# Changing a minibinder for a DUF2384 protein, step by step

The target is a DUF2384 domain-containing protein from Rhodoferax sp.

Target sequence: MPVTASVPTTQPDPGIVLAKATLKAATLLGFTGTVLGKVIGLSEASISRIGMGGRPLQPHTKEGELAALLVRTFSALDAMVGNDPQCRLAWLTSHNKALNGTPKDLMQTVQGLVLVTGYLDSMRTKI

Starting binder: NEEEDRNLSPPARAARLESAKEDLREAQNRLFDLRQRGEGGSPEGRRAYRRMLRALRIIARLAN

Every structure and outcome here comes from computational prediction, with no measured affinity behind it.

## 1. What does L56→Q do?

The change ranks worse than the starting design, which remains the parent, the best design so far. L56, on binder helix 3, rests against the target's C87, A90 and W91. Glutamine leaves the binder without a reliable placement, probably because a polar amide suits this hydrophobic patch poorly.

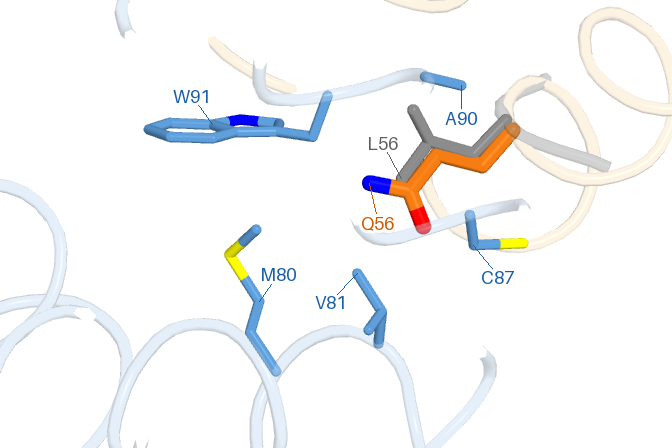
L56→Q overlaid on the parent's pose near target C87, A90 and W91, with the old side chain gray, the new one orange and target residues blue. Throughout, dashed lines are the polar contacts of just the one model drawn; a bond that most other predictions lack is treated as absent in the text.

## 2. How does A60→F fare?

It scores below the parent. A60, further along helix 3, touches target Q86, and with phenylalanine the complex becomes uncertain. There may be too little room for a ring.

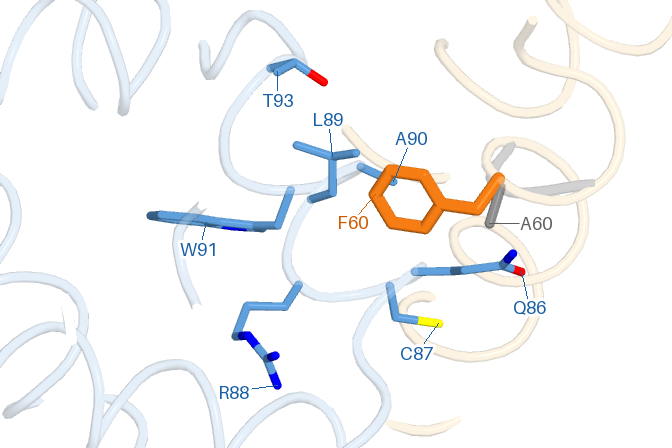
A60→F overlaid on the parent's pose near target Q86, C87 and A90.

## 3. What comes of Q28→R + F32→M?

The pair is computed to be unfavorable. On binder helix 2, Q28 hydrogen-bonds to target W91 and N96, while F32 lies against target Y119. The variant has no dependable pose, and losing either the amide or the aromatic ring could be responsible.

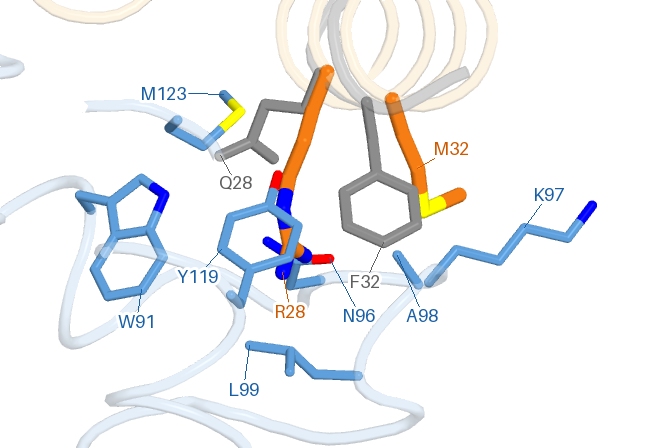
Q28→R + F32→M overlaid on the parent's pose near target W91, N96 and Y119.

## 4. Does L24→I make a difference?

It ranks worse. L24, on helix 2, only grazes target S94, yet isoleucine makes the binder's placement uncertain. So light a contact does not explain the result.

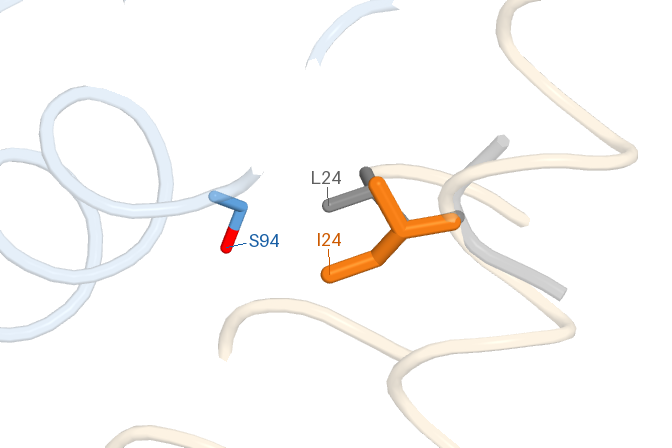
L24→I beside target S94.

## 5. What happens with N7→E + R35→V?

This design is predicted to bind far more tightly and becomes the parent. Position 7, on helix 1, has no lasting target contact before or after. R35, on helix 2, touches target S122 and M123 and hydrogen-bonds to their backbone, whereas valine sits against target M123 and K126.

A compact hydrophobic group may suit methionine and the carbon stem of lysine better than a long, charged arginine does. Neither change is tested alone, however, so the credit cannot be assigned.

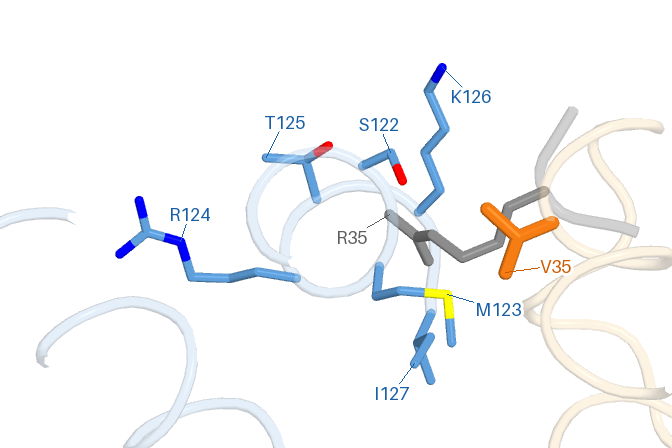
R35→V near target S122, M123 and K126.

## 6. Where does L24→Y + M52→P land?

It scores far below the parent. L24 brushes target S94, and M52, on helix 3, meets target M80; the variant cannot be placed reliably. Proline is a plausible cause because it disrupts helical hydrogen bonding.

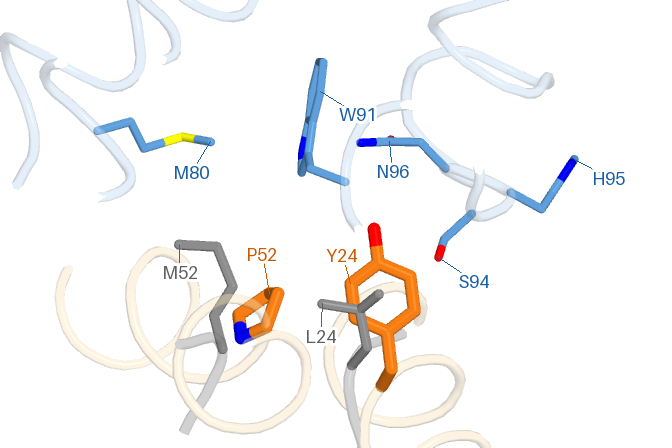
L24→Y + M52→P with target M80, W91 and S94.

## 7. What about L24→Y alone?

This ranks worse too, though less severely, suggesting that proline adds to the previous loss. Where leucine hardly reaches target S94, tyrosine presses against target S94 and W91 and hydrogen-bonds to W91. Binder Q28 also gains a hydrogen bond to target Y119. These added contacts leave the decline unexplained.

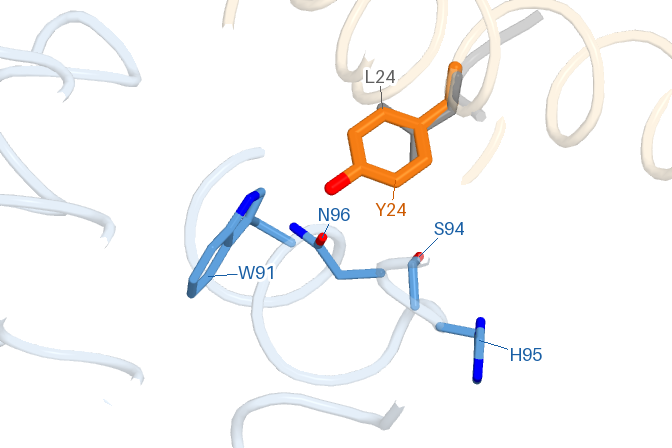
L24→Y near target W91 and S94.

## 8. How does L31→N + L53→V compare?

The pair is predicted to bind far more weakly. L31, on helix 2, contacts target M123 and I127, while L53, on helix 3, contacts target V81. No trustworthy pose emerges for the variant. Making one leucine polar and shortening the other could each erode hydrophobic packing.

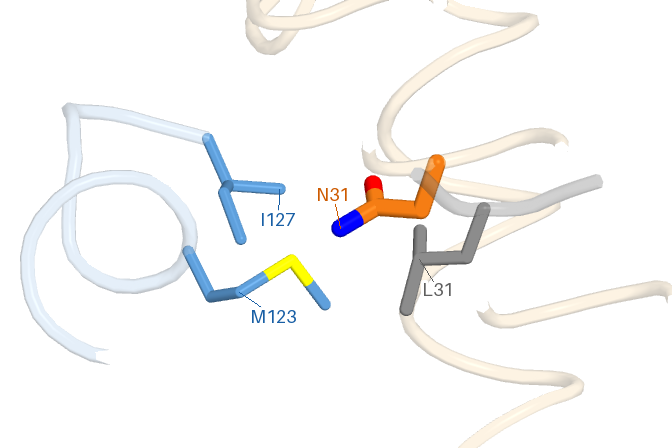
L31→N beside target M123 and I127.

## 9. What follows from R57→Q?

The change is computed to be unfavorable. R57, on helix 3, skims target D84 and C87, and glutamine keeps only the faint C87 contact. Losing a positive charge near the aspartate may be the cost.

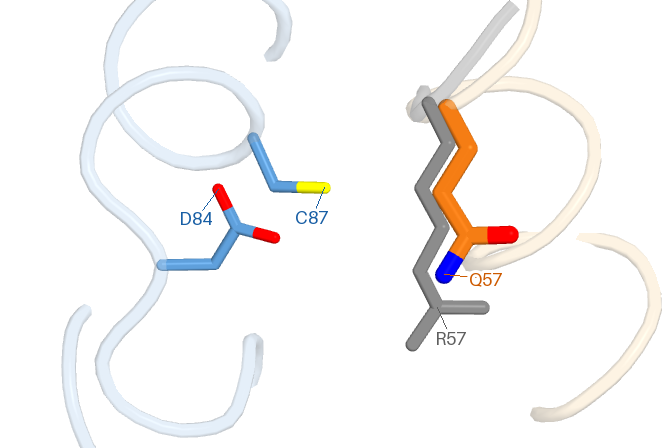
R57→Q near target D84 and C87.

## 10. What does A60→G do?

It ranks better and is carried forward. Alanine's packing against target Q86 gives way to light contact with target Q86 and A90. Glycine usually destabilizes helices, but removing the methyl group here may let the two proteins settle together more comfortably.

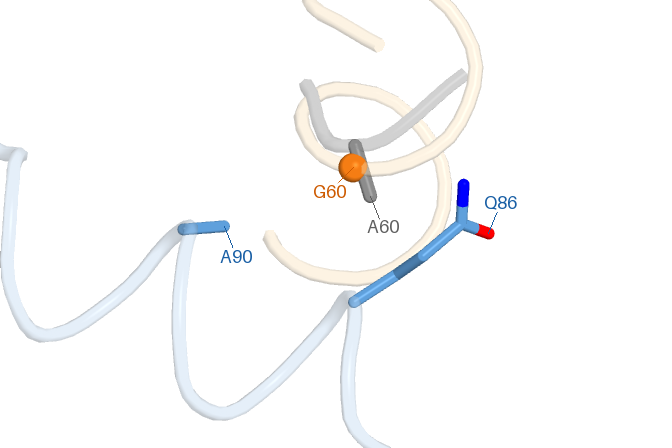
A60→G beside target Q86 and A90.

## 11. How does L24→N fare?

It scores far below the parent. Both residues only brush target S94, so the contacts offer no explanation. Leucine favors helices more than isoleucine, tyrosine or asparagine does, which might account for all three results.

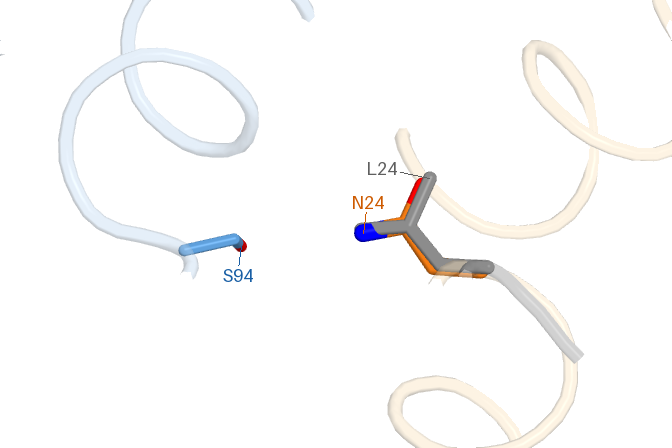
L24→N beside target S94.

## 12. What happens with G60→N?

The variant is predicted to bind far more weakly. Glycine lies close to target Q86 and A90, and asparagine leaves the complex in doubt. Together with the phenylalanine and alanine results, this suggests a tight space.

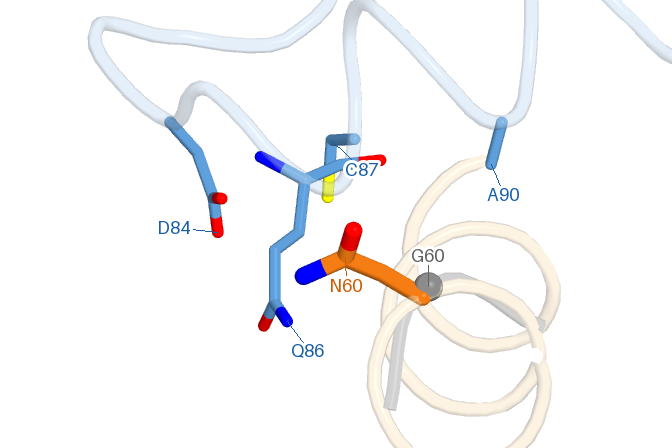
G60→N overlaid on the parent's pose near target Q86, C87 and A90.

## 13. Where does Q28→M + L53→F land?

It ranks far worse. In this parent, Q28 lightly touches target W91, N96 and Y119, while L53 rests on target V81. The variant loses a polar amide at one site, gains bulk at the other, and has no convincing placement.

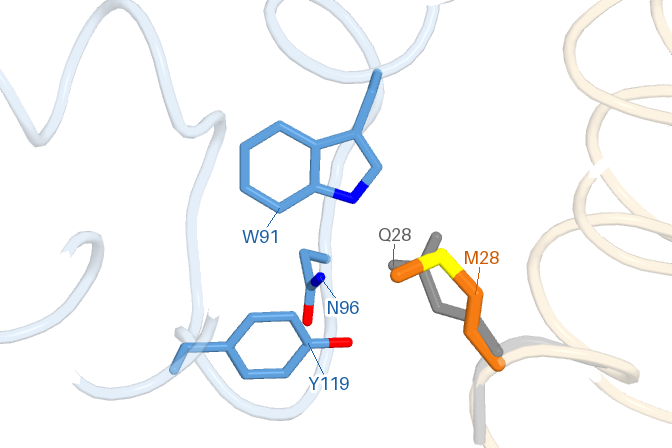
Q28→M overlaid on the parent's pose near target W91, N96 and Y119.

## 14. What about L53→F alone?

This is also computed to be strongly unfavorable. The pose is again uncertain, perhaps because a rigid ring cannot fit against target V81 as leucine does. L53→F is enough for a large loss, so the effect of Q28→M remains unknown.

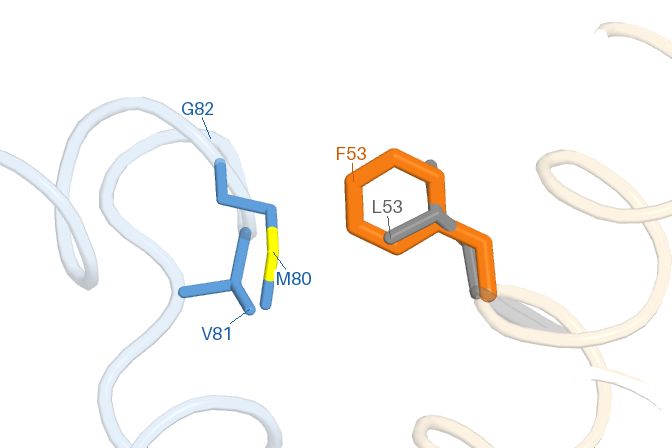
L53→F near target M80, V81 and G82.

## 15. What comes of R25→Q?

It scores above the parent and replaces it. R25, on helix 2, has no persistent target contact, whereas glutamine hydrogen-bonds to the backbone of target H95. The shorter, neutral side chain seems better placed to engage this loop.

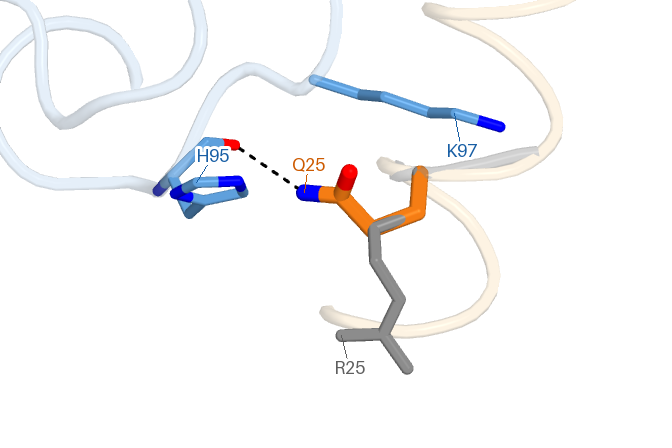
R25→Q near target H95 and K97.

## 16. How does L56→W + R57→Q compare?

The pair ranks far worse. L56 nestles among target C87, A90 and W91, and R57 now leans on C87 too. The variant cannot be positioned with confidence. Tryptophan may be too large, but R57→Q is unfavorable on an earlier parent, so both could contribute.

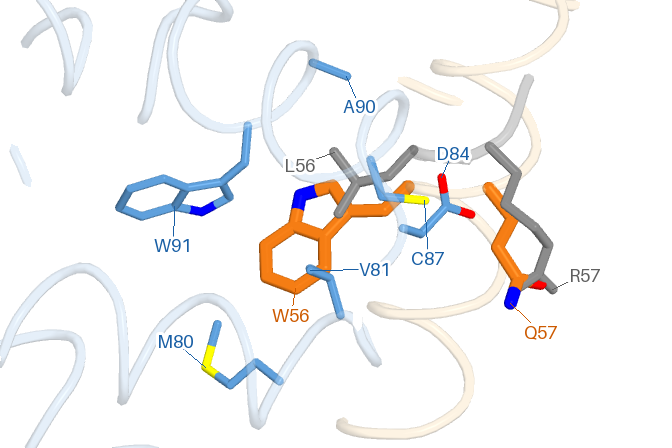
L56→W + R57→Q near target D84, C87, A90 and W91.

## 17. What does E22→R + F32→Y do?

It scores about level with the parent, which stays. Position 22, on helix 2, makes no sustained target contact with either charge. Y32 keeps phenylalanine's contacts with target A98 and Y119, suggesting that the ring serves equally well with a hydroxyl attached.

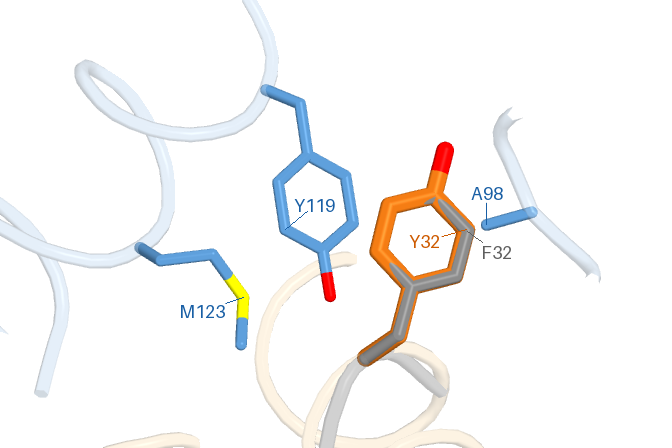
F32→Y near target A98, Y119 and M123.

## 18. What follows from F32→Y + Y49→H?

The ranking is essentially unchanged, and neither change is kept. Y32 again meets target A98 and Y119. On helix 3, H49 retains tyrosine's hydrogen bond to the backbone of target M80 and its contact with target I127, but loses the packing against M80. The retained interactions may be the more important ones.

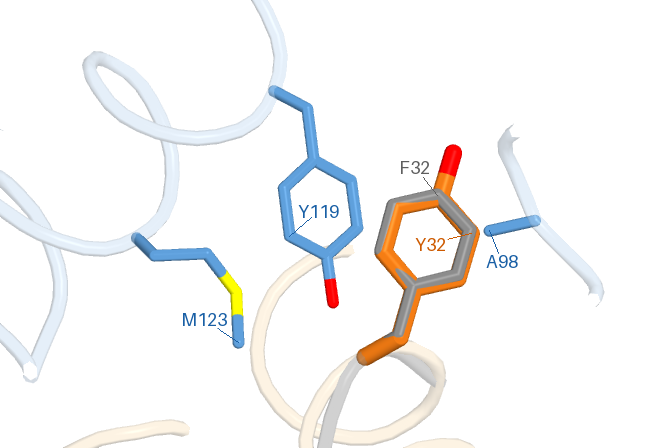
F32→Y beside target A98, Y119 and M123.

## 19. Does N1→S make a difference?

It ranks about the same, so the parent stands. Neither residue at the binder's N-terminus holds a contact with the target. A backbone hydrogen bond appears elsewhere, between binder G41 and target K126, without a clear predicted benefit.

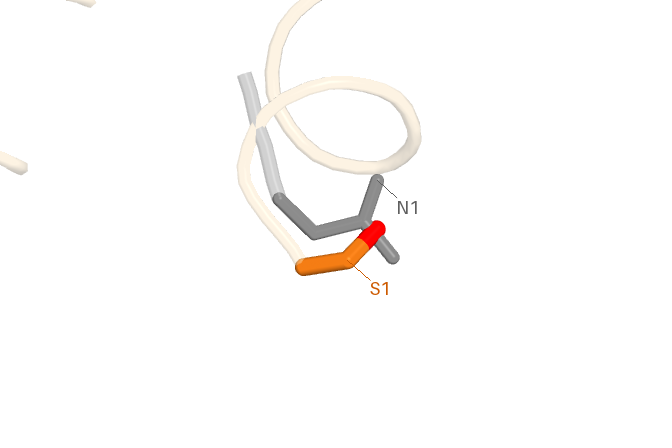
N1→S, with no target residue close enough to be drawn.

## What does this target want from a binder?

The best design comes from step 15 and carries N7→E + R25→Q + R35→V + A60→G. It ranks far better than the start, with a confidently predicted interface.

Final binder: NEEEDRELSPPARAARLESAKEDLQEAQNRLFDLVQRGEGGSPEGRRAYRRMLRALRIIGRLAN

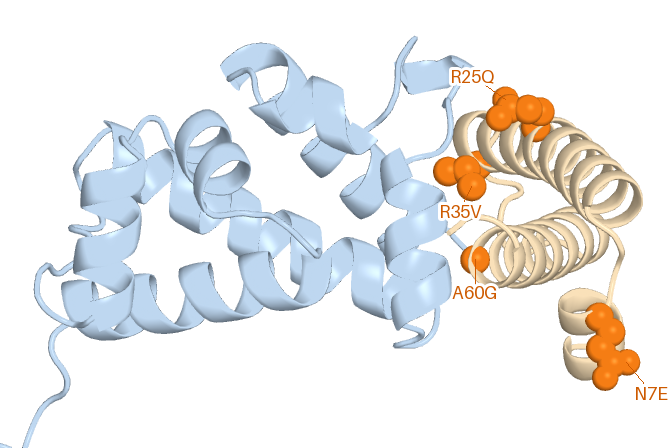
The final complex, with the target pale blue, the binder pale orange and side chains that differ from the start as orange spheres.

The predictions favor a largely hydrophobic face built from binder helices 2 and 3. On helix 2, L31 and V35 flank target M123, reaching target I127 and K126 respectively. An aromatic ring at binder position 32, phenylalanine or tyrosine, meets target A98 and Y119. On helix 3, M52 and L53 cover target M80 and V81, while L56 and I59 cover the patch around target A90.

Polar groups complete the modelled interface. Binder Q25 hydrogen-bonds to the backbone of target H95, Q28 to target W91, and tyrosine or histidine at 49 to the backbone of target M80. The predictions prefer arginine to glutamine at binder position 57, and leucine at 24 despite its slight contact. At 60 they favor glycine, whose backbone hydrogen-bonds to target Q86 in the final design.

They disfavor larger side chains at 60, phenylalanine at 53 and glutamine at 56. Proline at 52, asparagine at 31 and tryptophan at 56 also look risky, though each is seen only alongside another change.